The starting design is an 83-residue helical minibinder that lays its first two helices across strands and neighboring loops of its target, lymphocyte antigen 86.

Target sequence: MKTYFNMLLFLILGLVQMDRAHSQDPQWPLHTICNSNKLTVTYRSCVISDPLQDVGVSFLPCPNKLTDPTTVRIAFILRQSITEFYSSIKLFLNGLHVWGVDEPLCLPQFPRFTFCGSRRGEMITFEMLIKSKVDLPLKGDFNLMVHGINQDGFQIACVNATLSFW

Starting binder: MALTKEEREKILNYARELAEEAKEKGADEETIKEIWRVVKQLAKLYIEIKSEDGEDSEDIDSFAEELVKELDQILKDNYGLEV

Structure prediction before any mutation:
């Protein structure tokens, strides 16, 4: 009687722990791109249902403000082909959606970038020099959400970044 | 051309929706003024990004100033504020 009860208790506990494990998907690591007195930039790749992928993002050099030139590098392994590729960018300040851009980056008749038409399994590396005349206001936490979707509706990449201006 | 007419209208409609949302959430005068300063800077940045090589910088600056002026009008219409 005690042995049967103990076995039943272990089975119940195992089922409860299995449920908790299934509900806790791993998050990608938080990456710090910039950490200066004037600008902190961190990001995390979004959790996307299988397959998961972390996206590499770096600035060289780390700028102090938007008017400082920097080279942005993005790197990831392509999980699905991109015959068409659509980006969506959303910017938040104080919980308000202050800006949004939807931009087609790859179209069959207008491949804007050399990575357009790349196949599953290819390494995508993209570098762009960014230099702006526009100065961003000096204080606050901005949240930037960027994701890309291919011709089949697959999320190719997704990044959630925080820019803190001091 | 820096922006199409359709792209410009999307920005203005976006600003109107933002002003309404901020009002609904009870943003105070100082908060909305700060947000609007950011929105104007983002509009200028967007025009800079969308501009093609060989476009006249005077035309780009004039277009940006017109857009900023319309954004300021939206703030005035929704909050009665001058910027």
């Amino acid at each position: 009687m005690k042995t049967y009860f103990n076995m039943l208790l272990f089975l119940i506990l195992g089922l409860v722990q299995m449920d908790r494990a299934h509900s806790q998907d791993p998050q990608w690591p938080l990456h710090t791109i910039c950490n200066s007195n004037k600008l902190t930039v961190t990001y995390r790749s979004c959790v996307i249902s299988d397959p998961l992928q972390d996206v590499g993002v770096s600035f060289l050099p780390c700028p102090n403000k938007l008017t400082d030139p920097t080279t942005v590098r993005i790197a990831f392994i392509l999980r699905q082909s991109i015959t068409e590729f659509y980006s969506s960018i959303k910017l938040f300040l104080n919980g308000l959606h202050v800006w949004g851009v939807d931009e087609p980056l790859c179209l069959p008749q207008f491949p804007r970038f050399t990575f357009c038409g790349s196949r599953r399994g290819e390494m995508i590396t993209f570098e762009m020099l960014i230099k702006s005349k526009v100065d961003l206001p000096l204080k606050g936490d901005f949240n930037l959400m960027v994701h890309g979707i291919n011709q089949d509706g697959f999320q190719i990449a997704c990044v959630n970044a925080t820019l803190s201006f001091w | 051309m820096a922006l199409t007419k359709e792209e410009r209208e999307k920005i203005l409609n976006y600003a109107r929706e933002l002003a309404e949302e901020a009002k609904e959430k009870g943003a105070d005068e100082e908060t909305i003024k700060e947000i609007w300063r950011v929105v104007k800077q983002l509009a200028k940045l967007y025009i800079e990004i969308k501009s093609e090589d060989g476009e006249d910088s005077e035309d780009i600056d004039s277009f940006a100033e017109e857009l900023v002026k319309e954004l300021d009008q939206i703030l005035k219409d929704n909050y009665g504020l001058e910027v």

The binder's L18, E21, K25 and I35 gather around target L96, while its I11, L42, A43 and Y46 surround target W99. Late in helix 2, binder K50 forms a salt bridge with target E103. All structures and outcomes here are computed, not measured. Each round edits the parent, meaning the best design so far.

## Round 1

If we introduce Y14F and L45N, does predicted binding go down? No, it holds steady, and the parent stays. In helix 1, F14 sits more snugly than tyrosine against target H97, V98 and W99, while N45 in helix 2 hydrogen-bonds to target S132. However, binder I11 loses target W99 and binder E48 loses S132, so gains and losses may cancel.

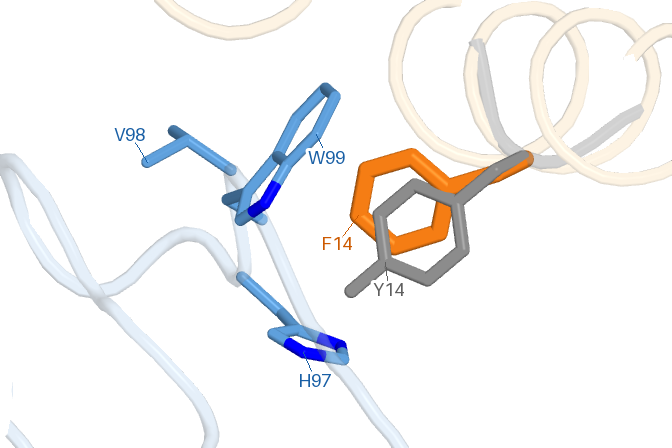
Y14F beside target H97, V98 and W99, with the old binder laid onto the new pose, the old side chain gray, the new one orange and target residues blue. In every panel, a dashed line is a polar contact in that particular model; a bond that most other predictions lack is treated as absent in the text.

## Round 2

Do V39A, L42I and E48P affect binding? They seem to: predicted binding weakens sharply, and the edits are dropped. With no reliable pose, only the old contacts offer clues. L42 rested against target L91 and W99, E48 hydrogen-bonded to target S132 and the K133 backbone, and V39 grazed target V98 and W99. Proline could also distort helix 2, but no single edit can be blamed.

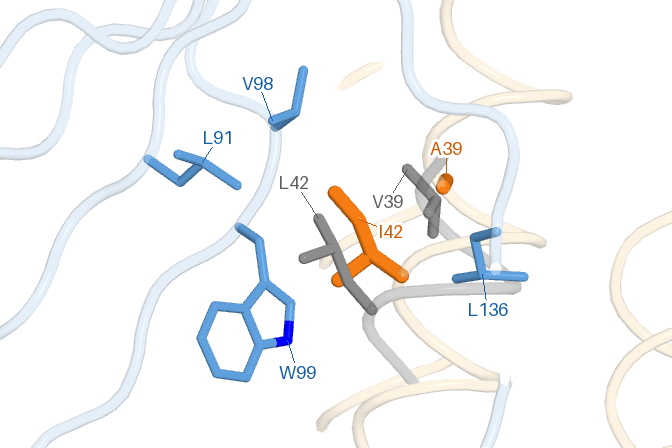
L42I and V39A with target L91, V98, W99 and L136.

## Round 3

How would binding shift if the binder took on E21L and V39W? It is predicted to weaken greatly, so the parent stands. E21 lay against target L96, and V39 just reached target V98 and W99. The variant cannot be placed with confidence. Tryptophan may be too bulky to fit between helix 2 and the target strand, though E21L could contribute.

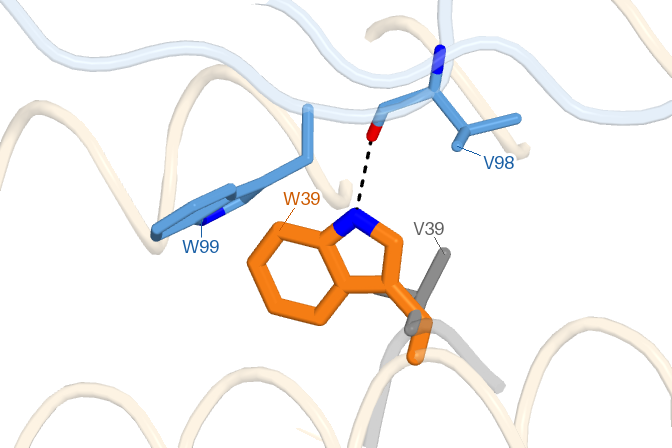
V39W with target V98 and W99.

## Round 4

True or false: K10Q, Y14I and V38L strengthen binding? True, predicted binding improves, and this design becomes the parent. Where K10 had no lasting partner, Q10 touches target V101 and hydrogen-bonds to the side chain and backbone of D102. I14 settles onto target H97, W99 and G100, a stretch that tyrosine only skimmed. L38 keeps target F142 and trades L93 for L138. Both polar pairing and a closer nonpolar fit plausibly help, but the credit belongs to the set.

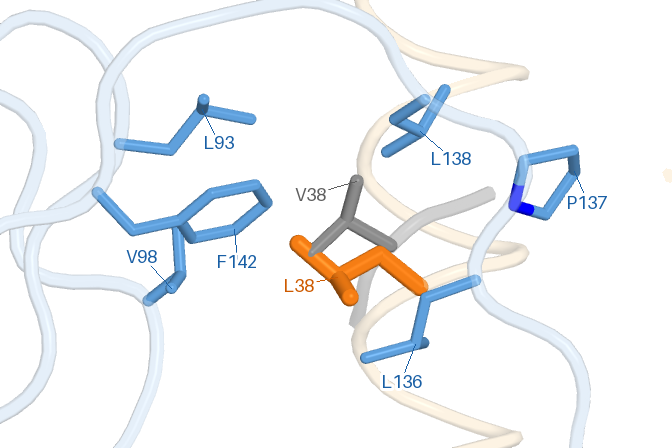
V38L among target L93, V98, L136, P137, L138 and F142.

## Round 5

So if we introduce K25Q, does binding drop? No, it is predicted to stay level, and the edit is not kept. Lysine leaned on target L96 from late in helix 1, whereas glutamine hardly reaches it. That particular contact appears dispensable.

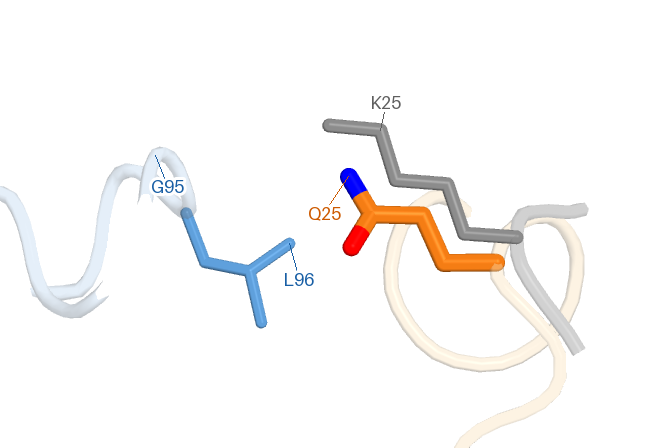
K25Q near target G95 and L96.

## Round 6

Does A27V affect how the binder holds the target? It seems to: modelled binding improves, and V27 joins the parent. Alanine in this loop had no consistent contact, while valine brushes target L96 and binder K25 lets go of it. A little more nonpolar cover may suit that leucine, but so faint a contact does not fully explain the gain.

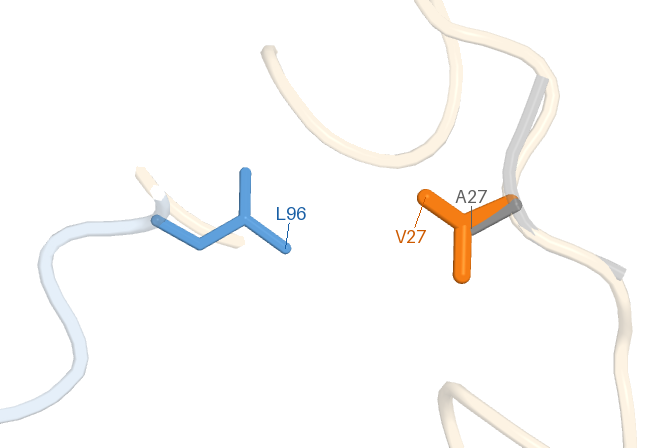
A27V near target L96, with the old binder laid onto the new pose.

## Round 7

How would binding respond to S51G and E70Q? It is not expected to shift, and the parent remains. Neither loop position 51 nor position 70 in helix 3 engages the target steadily, before or after.

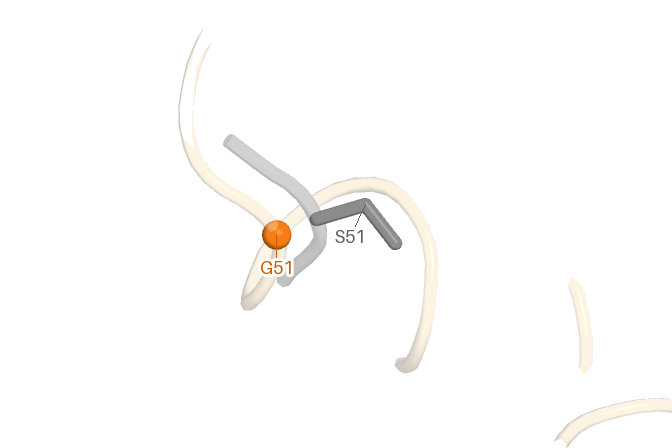
S51G, with no target residue close enough to draw.

## Round 8

Is it true that I14Y, V39M and I49V strengthen binding? No, predicted binding gets far weaker, and all are discarded. Y14 keeps target H97 and G100 but gives up isoleucine's contact with W99. M39 only skims target V98 and W99, as valine did, and position 49 stays out of contact. Elsewhere, binder L18 loses target L96 while binder I35 gains V98. Larger side chains at 14 and 39 may unsettle the fit, though these modest changes leave the size of the drop unexplained.

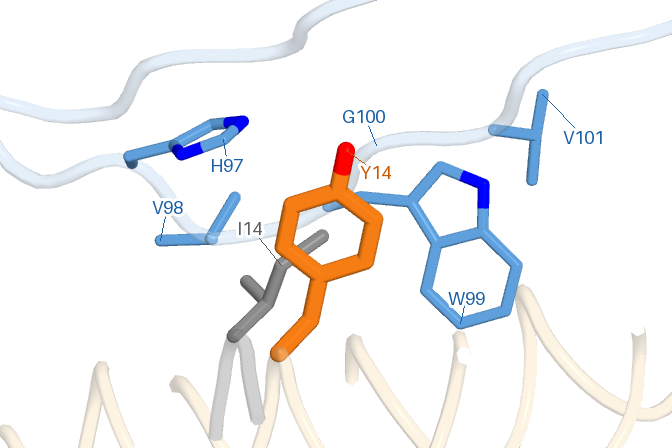
I14Y along the target stretch from H97 to V101.

## Round 9

If we make L42Y, L45A and S51L, does binding go down? Yes, it drops in the prediction, so the parent is retained. Y42 extends beyond leucine's partner, target W99, to L91, V134 and L136. A45 meets target V134, and L51 finds no stable partner. More contact need not help: burying tyrosine's hydroxyl among nonpolar side chains may be costly, although the other edits are not ruled out.

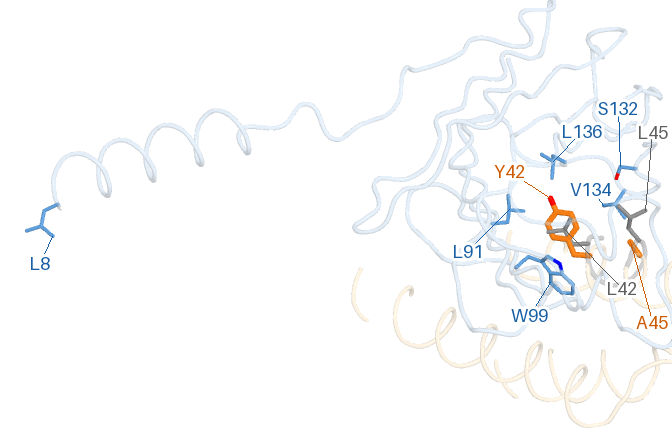
L42Y and L45A with target L91, W99, S132, V134 and L136.

## Round 10

Does L42F on its own affect binding? It doesn't appear to in the prediction, and L42 stays. Phenylalanine keeps target W99 and adds L91, L136 and L138, while binder R37 loses target P137. This hydrophobic patch seems to accept a ring without rewarding it, which suggests that ring size alone did not cause the previous round's decline.

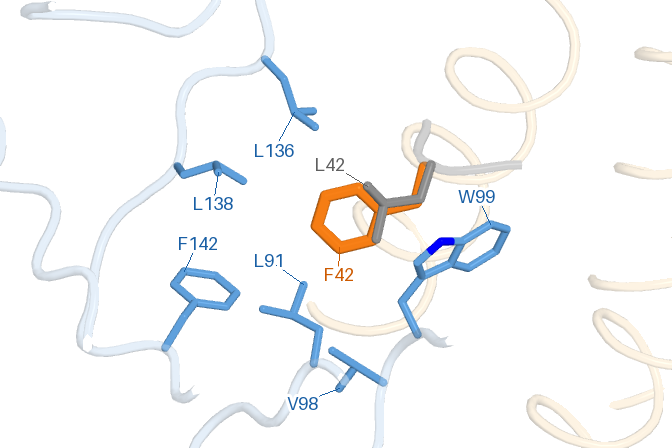
L42F among target L91, V98, W99, L136, L138 and F142.

## Round 11

Which way would binding move with Q10N and E34Q? By prediction it would probably not move, and the parent is unchanged. The shorter N10 gives up target V101 and D102 but hydrogen-bonds to the G100 backbone, perhaps an adequate substitute. In helix 2, Q34 lies against target L138 as glutamate did, so that contact seems not to need a charge.

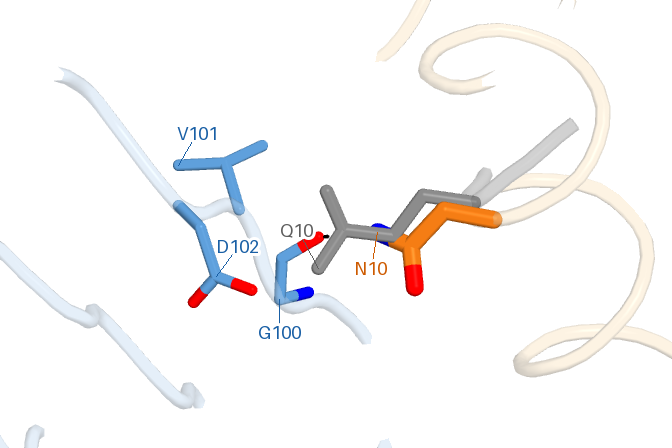
Q10N beside target G100, V101 and D102.

## Round 12

True or false: Q10H, L18N and L42F tighten binding? False; computed binding is much weaker, and the set is rejected. H10 still hydrogen-bonds to target D102, and F42 still meets target W99. N18 abandons leucine's contacts with target L96 and V98 to hydrogen-bond with H97, and the pose shifts. Since L42F alone was tolerated, losing the hydrophobic side chain at 18 is a plausible cause, though it is not tested separately.

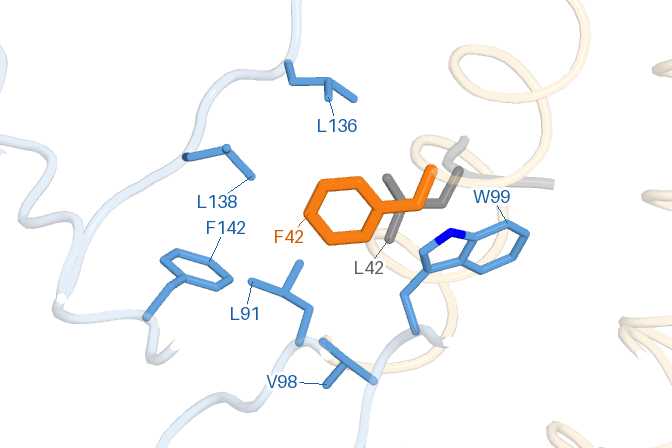
L42F with target L91, V98, W99, L136, L138 and F142.

## Round 13

Suppose we introduce I11W, E21D and S51V: does binding fall? Yes, it is predicted to fall, and none is carried forward. W11 touches target W99 as isoleucine did, but binder A43 loses its own contact there. The shorter D21 scarcely reaches target L96, and V51 remains unengaged. Crowding around W99, thinner cover of L96, or both could be responsible.

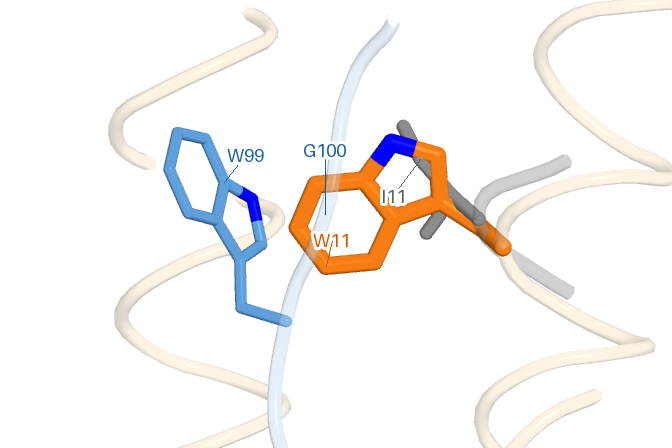
I11W beside target W99 and G100.

## Round 14

Do R37L and Y46E make a difference? Apparently not: predicted binding is about the same, and the parent stays. L37 loses arginine's contact with target P137. Y46 lay against target W99 and V101 and hydrogen-bonded to E103, whereas E46 hydrogen-bonds to W99. Binder I11 and A43 also slip off W99. The new bond may compensate, but the contacts do not clearly explain why these losses cost so little.

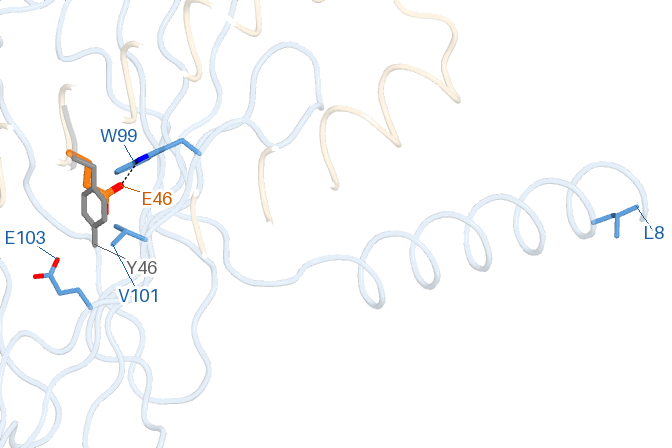
Y46E with target L8, W99, V101 and E103.

## Round 15

How would binding change if the binder took on Q10R, I49A and E65K? It is predicted to stay much the same, so these are left behind. R10 replaces glutamine's hydrogen bonds to target D102 with a salt bridge, apparently an even trade. Positions 49 and 65 have no persistent target contact in either design.

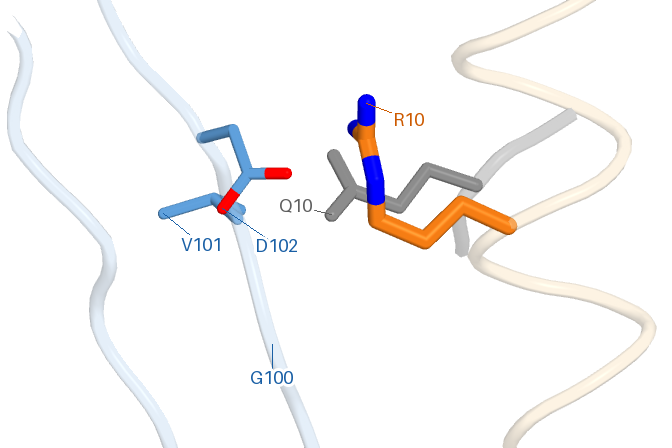
Q10R beside target G100, V101 and D102.

## Round 16

Is it true that E34Q and I49Y strengthen binding? Yes, predicted binding improves, and both enter the parent. Q34 keeps the contact with target L138. Where isoleucine had no steady partner, Y49 reaches from helix 2 to lie against target E103 and R112, with a backbone hydrogen bond to R112. A tyrosine ring suits the flanks of long charged side chains. It is the likelier contributor, since E34Q also appeared in the neutral round 11, but neither edit is tested alone.

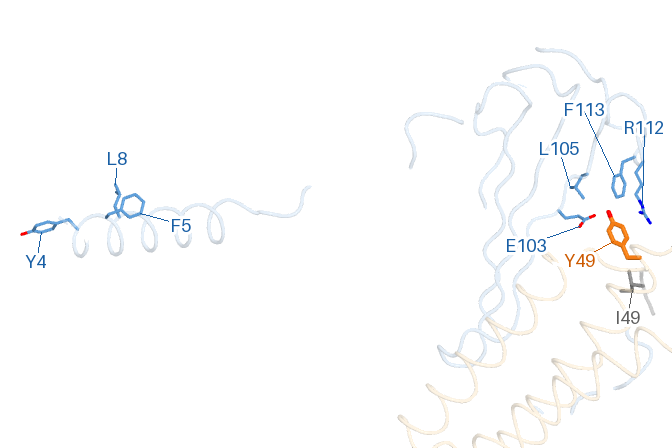
I49Y with target E103, L105, R112 and F113, along with Y4, F5 and L8.

## Round 17

If we introduce V39W and L42S, does binding go down? Yes, predicted binding drops steeply, and the parent is kept. V39 rested on target V98 and L42 on target W99, but the variant has no dependable pose. Tryptophan may wedge helix 2 away while serine strips hydrophobic cover from W99, and their effects cannot be separated.

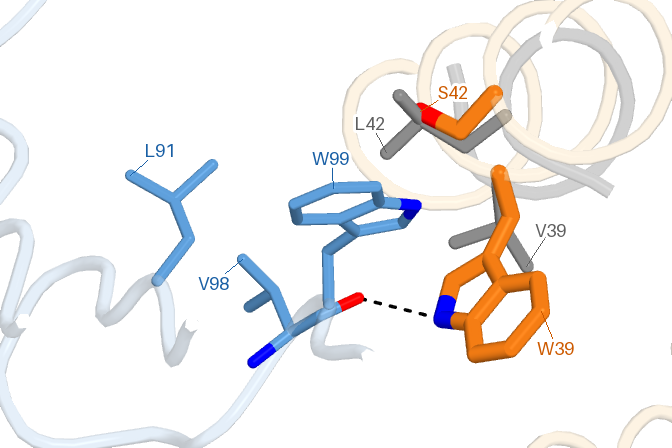
V39W and L42S with target L91, V98 and W99.

## What the target favors

The best design comes from round 16 and carries K10Q, Y14I, A27V, E34Q, V38L and I49Y. Its interface is modelled with confidence, and its predicted binding is far better than at the start.

Final binder: MALTKEEREQILNIARELAEEAKEKGVDEETIKQIWRLVKQLAKLYIEYKSEDGEDSEDIDSFAEELVKELDQILKDNYGLEV

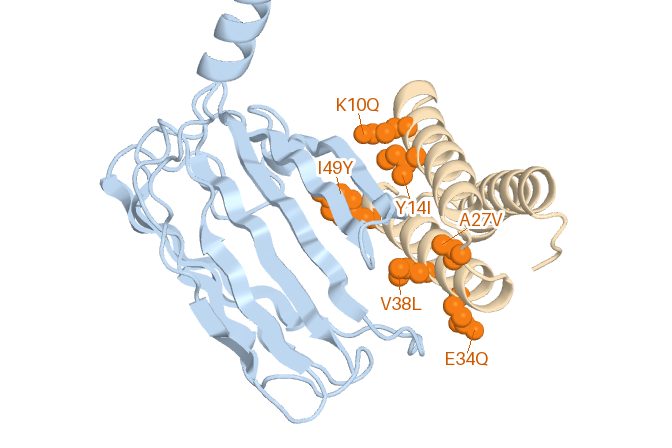
The whole final complex, with the target pale blue, the binder pale orange and side chains that differ from the start as orange spheres.

The predictions favor a core of medium-sized hydrophobic side chains. Binder I11, I14 and L42 surround target W99 with A43 and Y46, binder L18 covers target L96 and V98, and binder L38 meets target L136, L138 and F142. Valine is favored at loop position 27, and also at 39, where every replacement came in a far poorer design, always alongside other edits.

At the rim, the predictions favor a polar side chain at binder position 10 that can pair with the target strand around D102, with glutamine, asparagine and arginine all appearing workable. Tyrosine at 49 extends the interface to target E103 and R112, beside the K50 salt bridge. Positions 25 and 46 appear more forgiving.

The changes to avoid, all inferred from combined edits, are tryptophan at 11 or 39, polar groups at 18 or 42, and proline in helix 2. Against this target, the predictions favor a close nonpolar fit bordered by polar partners over simply adding bulk.